# Mutating a nanobody against adenosylcobinamide kinase

The target, bacterial adenosylcobinamide kinase: MELYIGGYAQGKQEYVRSKKSGQDVEIVPDLHLWFRQLLVEEAEIKATEIKAAAAKAAEVKAEQVVLTYCEEHPDCVLICDEIGNGIVPMDQTERAYRERLGRLLIELAKRADRVERIICGIGQRLK

The starting nanobody, numbered sequentially along its chain: EVQLVESGGGLVQPGGSLRLSCAASGFTFSIYNMYWVRQAPGKGLEWVSEIGVRGIITKYADSVEGRFTISRDNAKNTLYLQMNSLRPEDTAVYYCAKQAEEFSSDPGDFDSRGQGTLVTVSS

A model of the two together, with the target as the first chain:
Amino acid sequence: MELYIGGYAQGKQEYVRSKKSGQDVEIVPDLHLWFRQLLVEEAEIKATEIKAAAAKAAEVKAEQVVLTYCEEHPDCVLICDEIGNGIVPMDQTERAYRERLGRLLIELAKRADRVERIICGIGQRLK
Amino acid sequence: EVQLVESGGGLVQPGGSLRLSCAASGFTFSIYNMYWVRQAPGKGLEWVSEIGVRGIITKYADSVEGRFTISRDNAKNTLYLQMNSLRPEDTAVYYCAKQAEEFSSDPGDFDSRGQGTLVTVSS
Repeated sequence: MELYIGGYAQGKQEYVRSKKSGQDVEIVPDLHLWFRQLLVEEAEIKATEIKAAAAKAAEVKAEQVVLTYCEEHPDCVLICDEIGNGIVPMDQTERAYRERLGRLLIELAKRADRVERIICGIGQRLK
Repeated sequence: EVQLVESGGGLVQPGGSLRLSCAASGFTFSIYNMYWVRQAPGKGLEWVSEIGVRGIITKYADSVEGRFTISRDNAKNTLYLQMNSLRPEDTAVYYCAKQAEEFSSDPGDFDSRGQGTLVTVSS
């Protein structure tokens, strides 16, 4: 798996698609948004009275969903915004999102074959 | 490119059932919320149903709740709508739609849809 990170609007998708042009790879263009959506579902499941069978399936944490996807798609390319640059949010939900995404990215970077940071459309190899 | 192809529409009597399918390609299906929307003749688009990325959380318009069931198969890149107890007011072109790239919790927020499949409920 490869991981491409960078700030908002740094041209990450265009960079990756150009680099991977002509290759049949699975691209996850907005990992941070997918992870946010997984956390929203996790919270909605906890807030509702769901039958035991559905609750068992929902016991899988958002981090494990992403890690399992990467194990099932070893050639996948993950594109993620750098979260945590700038002003710390006052909302505890947003702070938890930043912490959990940050820890997930650390684990993904350990597993990745390649890690790049994209700044102004330019890729910098980190791993 | 994003491609969504709906199928399963047709003519059915009131009280009947249909199952719609939507084949998705050109994007990573499993990471987006998916939607069914419909357009009755001469009317605007109406949000019908939404399903979360894992297929666990589902939401329905009041007019179809209890009669329609949305589901997805992420291994097959396919979205479904089981429609039971169909009524004449369910007559519409049904579209599947992909969640907009920008995150939103609002129902019906989408940036791509298929060409639709016609459902006609008439005796």

Nothing was measured in a laboratory: every structure and outcome here is a computed prediction.

## 1. F103→L

The F103→L variant was predicted to bind about as well as the starting design, which remained the current lead. F103, in CDR3, only grazed target Q37, and leucine made no steady contact. There seemed to be little to lose here in this pose.

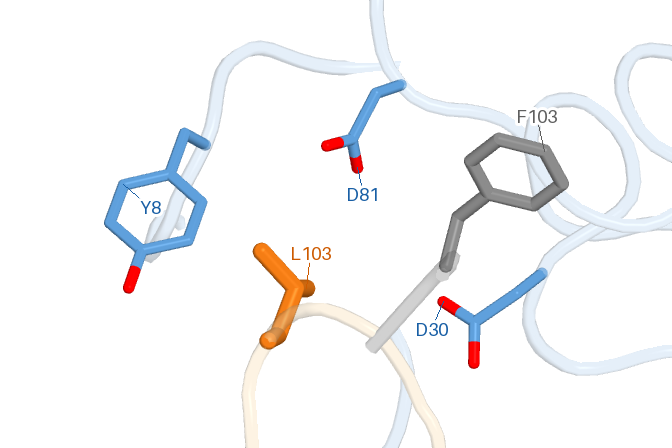
F103→L near target Y8, D30 and D81, with the old binder laid onto the new pose, the old side chain gray, the new one orange and target residues blue. Each close-up shows one of several predicted models, with close polar atoms joined by dashes; the text counts only contacts that most of the models share.

## 2. S30→R

Applied to the current lead, S30→R was predicted to benefit binding, and it was carried forward. In CDR1, serine had hardly reached target W34 and Y69, whereas arginine lay against both. Its long chain and flat, charged tip probably suited these aromatic rings.

Elsewhere, the backbones of binder I56 and I57 gained hydrogen bonds to target E41, and binder Q99 gained one to target Q37. In exchange, binder T28 lost its hydrogen bond to target E26 and its contact with Y69, and binder I31 left target V28.

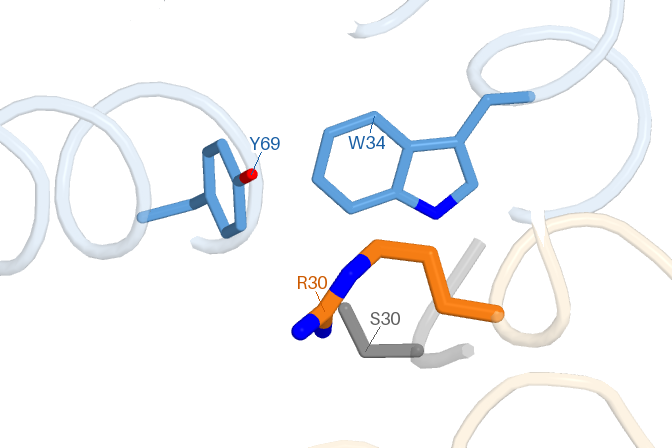
S30→R beside target W34 and Y69.

## 3. K59→A

The K59→A variant underperformed the current lead in predicted binding and was set aside. K59, in CDR2, had formed a salt bridge with target E44. With alanine, which has neither the charge nor the reach, the complex could not be modelled confidently, suggesting that this pairing helped anchor the nanobody.

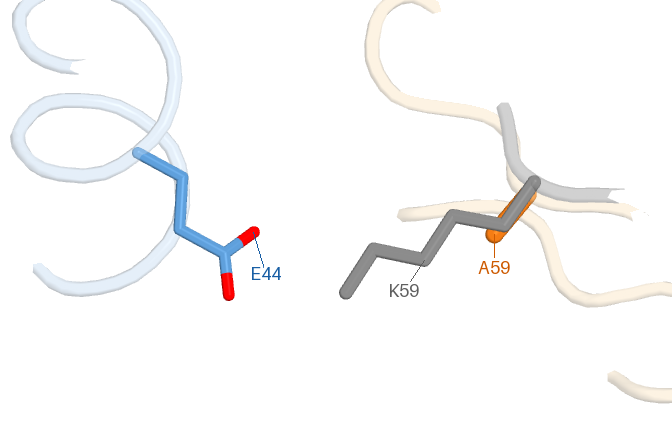
K59→A with target E44.

## 4. I56→A

With I56→A, the nanobody was predicted to bind worse, so isoleucine stayed. This CDR2 residue had rested against target I45, A57 and A58 while its backbone hydrogen-bonded to E41. The variant had no reliable placement on the target. Since alanine offers the same backbone groups, lost hydrophobic bulk was the likelier cause.

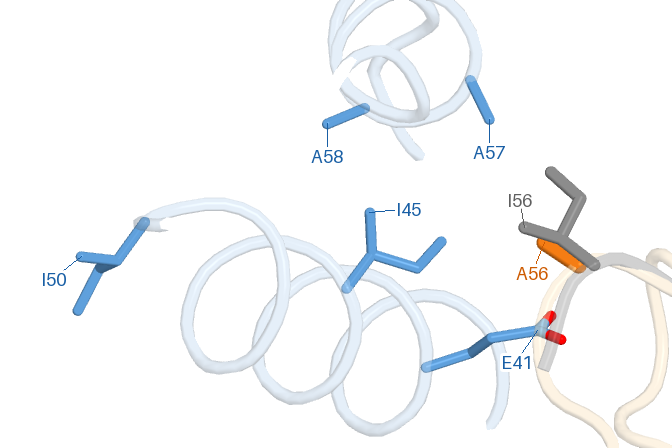
I56→A among target E41, I45, A57 and A58.

## 5. R54→L

R54→L was predicted to be neutral for binding, and the current lead kept arginine. Leucine preserved this CDR2 position's packing against target L38, E41 and V65, along with its backbone hydrogen bond to E41. Arginine's hydrogen bonds to the target backbone at A57 and V60 disappeared, as did some packing by binder R30, I56 and F103. The nonpolar stem of arginine apparently mattered more than its charged tip.

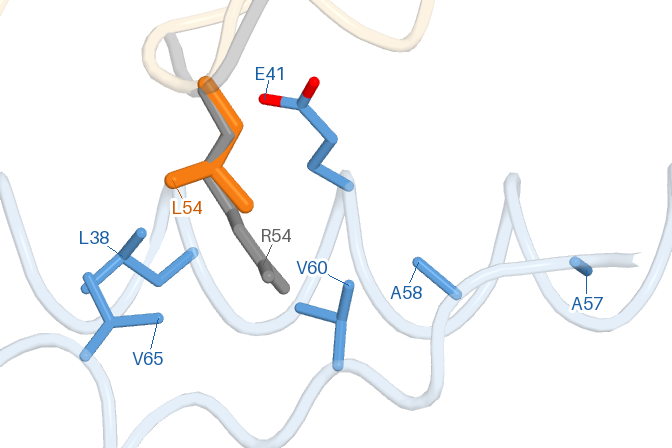
R54→L among target L38, E41, A57, V60 and V65.

## 6. R54→G

In predicted binding, the R54→G variant fell far below the current lead and was dropped. No trustworthy pose emerged. Unlike leucine, glycine left nothing to fill the space by target L38 and V65, and its flexibility may also have loosened CDR2.

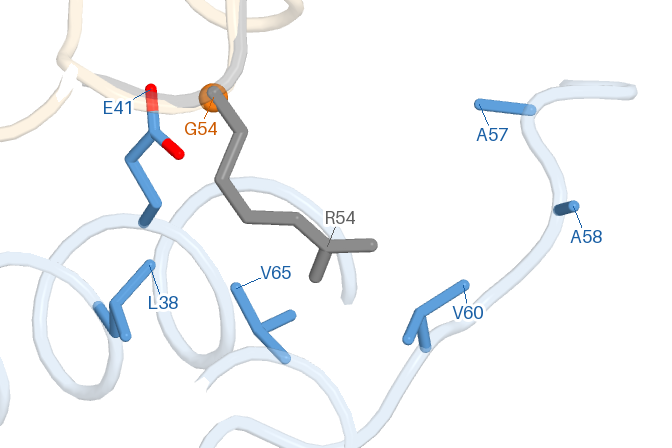
R54→G with target L38, E41, V60 and V65.

## 7. R54→Y + I57→K

The R54→Y + I57→K variant was predicted to bind far worse, and neither mutation was kept. In CDR2, R54 had contacted target L38, E41 and V65, while I57 had covered target E41, E44 and I45. The new complex was too uncertain to show what replaced these contacts. A rigid ring may have fitted poorly at 54, or lysine may have been a poor neighbour for nonpolar target I45, but the effects could not be separated.

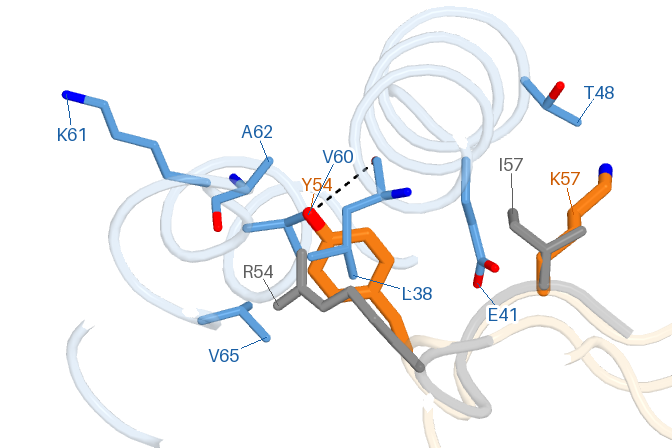
R54→Y + I57→K near target L38, E41, T48 and V65.

## 8. G52→R

G52→R was computed to help binding, and this variant became the current lead. Glycine, in CDR2, had only brushed target E41. Arginine lay along that residue and formed a salt bridge with target E44, already the partner of binder K59. More positive charge plausibly complemented this acidic stretch of helix.

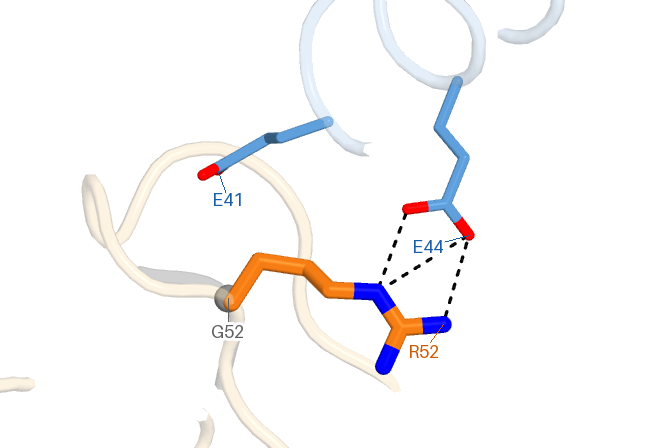
G52→R beside target E41 and E44.

## 9. R52→S + I57→M

The R52→S + I57→M variant trailed the current lead by a wide margin in predicted binding and was discarded. Serine hydrogen-bonded to target E41 but could not replace the salt bridge to E44. Methionine still touched target E44 and I45, yet lost the packing and backbone hydrogen bond to E41.

Nearby, binder V53 also lost its bond to target E41, while binder R54 gained a salt bridge to it. Either mutation could have driven this rearrangement of CDR2.

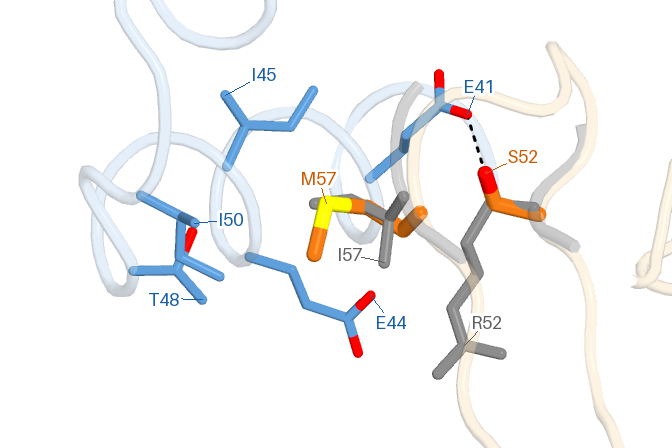
R52→S + I57→M with target E41, E44 and I45.

## 10. G55→N

With G55→N, predicted binding was far worse, so glycine stayed. G55, in CDR2, had scarcely touched target E41, and asparagine found no stable partner. Binder I56 and I57 lost their backbone hydrogen bonds to target E41, although binder R54 gained a salt bridge there. Glycine may have permitted a tight turn or close approach that a side chain disturbed.

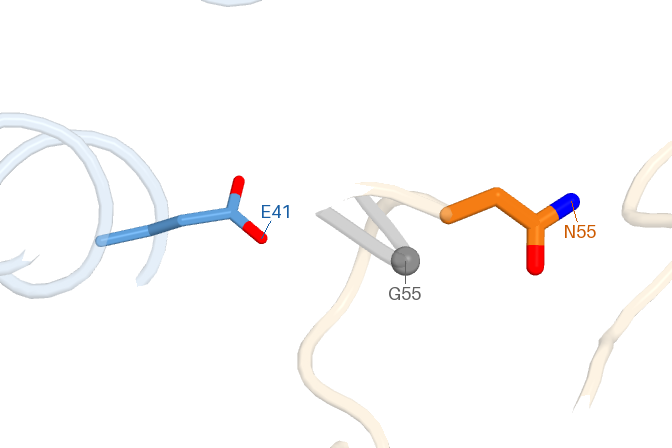
G55→N near target E41.

## 11. V53→T + F103→N

Together, V53→T + F103→N were predicted to be detrimental to binding and were not retained. In CDR2, threonine kept the backbone hydrogen bond to target E41 but lost valine's packing against Q37 and L38. In CDR3, F103 had by now settled against target L33 and Q37, contacts that asparagine did not hold.

The backbone bonds from binder I56 and I57 to target E41 also vanished. Both mutations put polar groups where nonpolar ones had packed, so either might have contributed.

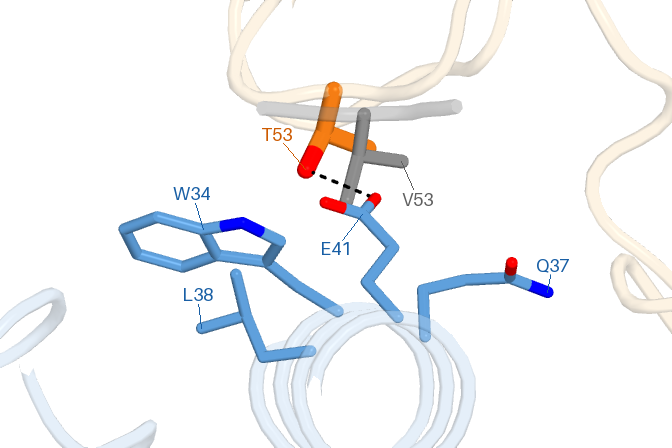
V53→T among target W34, Q37, L38 and E41.

## 12. T28→W

The T28→W variant outperformed the current lead in predicted binding and replaced it. Threonine, in CDR1, had hydrogen-bonded to the backbone of target I27. Tryptophan gave up that bond and spread across target V28, P29, W34 and Y69. Covering this largely hydrophobic patch with a broad ring was probably worth more than the polar contact. Binder I31 also gained packing against target L33 and a backbone hydrogen bond to Q37.

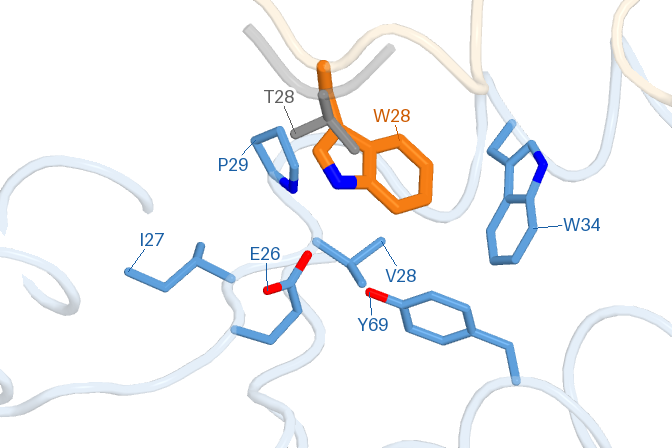
T28→W with target I27, V28, P29, W34 and Y69.

## 13. I57→L

The I57→L variant was expected to bind worse and was left behind. Leucine touched the same target residues, E41, E44 and I45, and kept the backbone hydrogen bond to E41. The only loss was the packing of binder R52 against target E44. The contacts did little to explain the result, though isoleucine's branching may have fitted better.

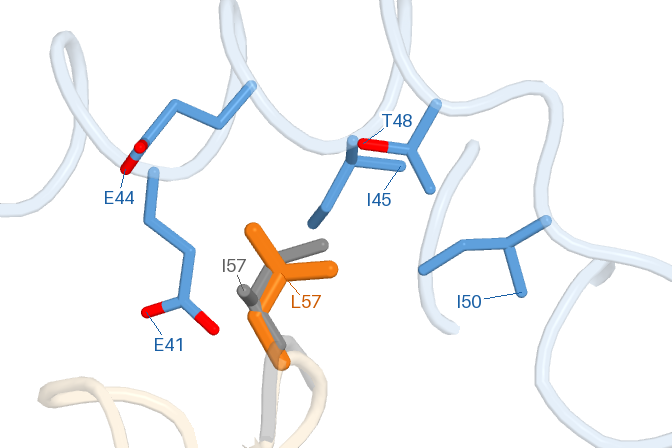
I57→L beside target E41, E44 and I45.

## 14. R52→N + K59→H

Applied to the current lead, R52→N + K59→H was predicted to harm binding, and both basic residues stayed. Their salt bridges to target E44 gave way to hydrogen bonds, from asparagine to target E41 and from histidine to target E44. Binder W28 and V53 also lost contacts, while binder R54 and I56 gained some. Neutral hydrogen bonds seemed a poor substitute for charge pairing, although neither mutation was tested alone.

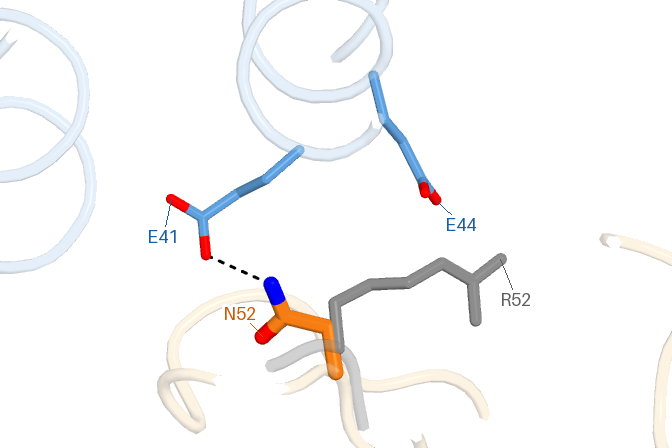
R52→N with target E41 and E44.

## 15. F103→N

Modelled binding of the F103→N variant fell short of the current lead, which was retained. Asparagine lost phenylalanine's contacts with target L33 and Q37, and binder I31 also slipped off target L33. Nonpolar packing at 103 thus appeared useful, unlike in the starting design, where the ring had hardly engaged. This mutation might also account for the decline in variant 11, leaving the effect of V53→T unresolved.

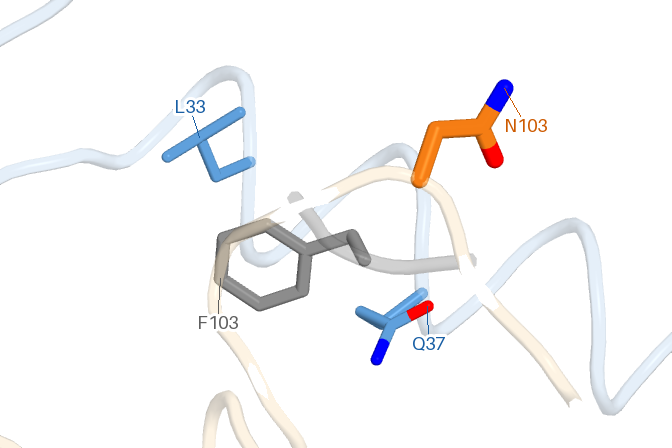
F103→N near target L33 and Q37.

## 16. R30→S

The R30→S reversion was predicted to bind worse, so arginine remained. Serine only skimmed target W34, where arginine had leaned on both W34 and Y69. Even with binder W28 covering the same rings, the long side chain at 30 still seemed to contribute.

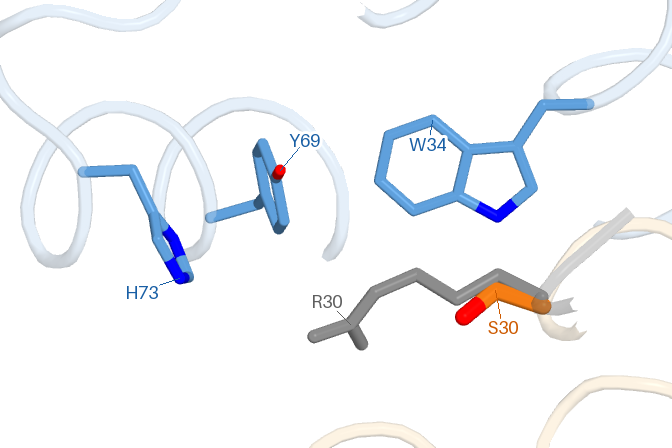
R30→S with target W34, Y69 and H73.

## 17. G55→Y

G55→Y was predicted to be strongly detrimental to binding and was rejected. Where glycine had made almost no contact, tyrosine pressed against target I45, A57, A58 and V60 and hydrogen-bonded to the V60 backbone. However, binder I31 lost its hold on target L33 and Q37, and binder R52 lost its packing against target E44. As with asparagine, making room for a side chain here seemed to disturb more valuable interactions.

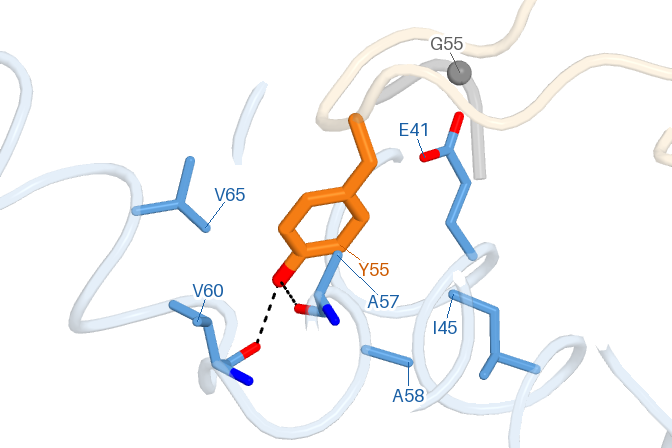
G55→Y among target E41, I45, A57, A58 and V60.

## 18. I31→T + F103→M

The I31→T + F103→M variant surpassed the current lead in predicted binding, and both mutations were kept. In CDR1, threonine retained the contact with target L33 and the backbone hydrogen bond to Q37 but no longer touched W34. In CDR3, methionine lay against target L33 and Q37, as phenylalanine had. These contacts did not explain the gain, and neither mutation could be credited alone.

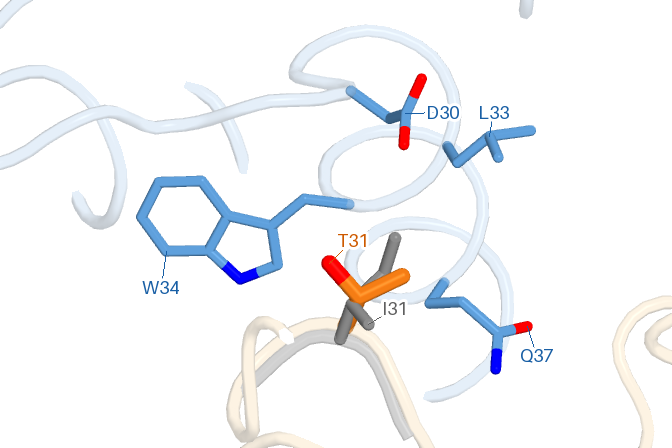
I31→T near target D30, L33, W34 and Q37.

## What the predictions favored

Variant 18 was the best overall, with a confidently modelled interface and far better predicted binding than the start. It carried T28→W + S30→R + I31→T + G52→R + F103→M.

Its sequence: EVQLVESGGGLVQPGGSLRLSCAASGFWFRTYNMYWVRQAPGKGLEWVSEIRVRGIITKYADSVEGRFTISRDNAKNTLYLQMNSLRPEDTAVYYCAKQAEEMSSDPGDFDSRGQGTLVTVSS

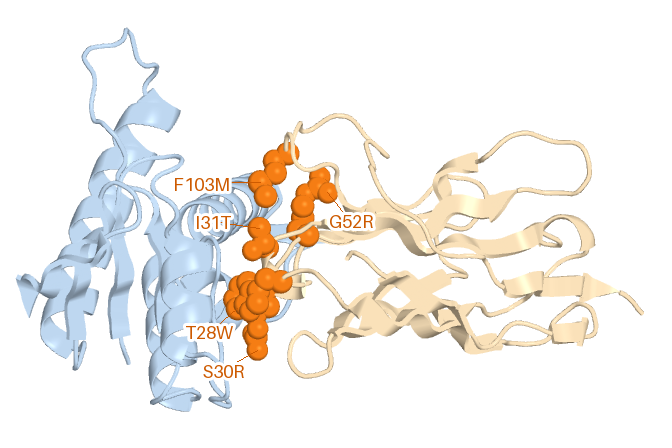
The final complex, with the target pale blue, the binder pale orange and side chains that differ from the start as orange spheres.

Around target W34 and Y69, the predictions favored large CDR1 side chains able to cover aromatic rings: tryptophan at 28 and arginine at 30. Beside target L33 and Q37, they favored a nonpolar residue at binder position 103, with methionine doing best in combination with T31. Binder Q99 added a hydrogen bond to target Q37 but was never varied.

Around target E41 and E44, they favored a CDR2 that combined charge with close packing. Binder R52 and K59 paired with target E44, while the backbones of binder V53, R54, I56 and I57 hydrogen-bonded to target E41. Isoleucine was preferred at 56 and 57, against target I45, and either arginine or leucine supplied the aliphatic bulk at 54, against target L38 and V65.

The predictions argued against removing the positive charges facing target E44, stripping the side chains at binder positions 54 or 56, shortening 30 to serine, or placing asparagine at 103. They also strongly favored keeping binder G55: it made almost no contact itself, yet both replacements were predicted to bind far worse.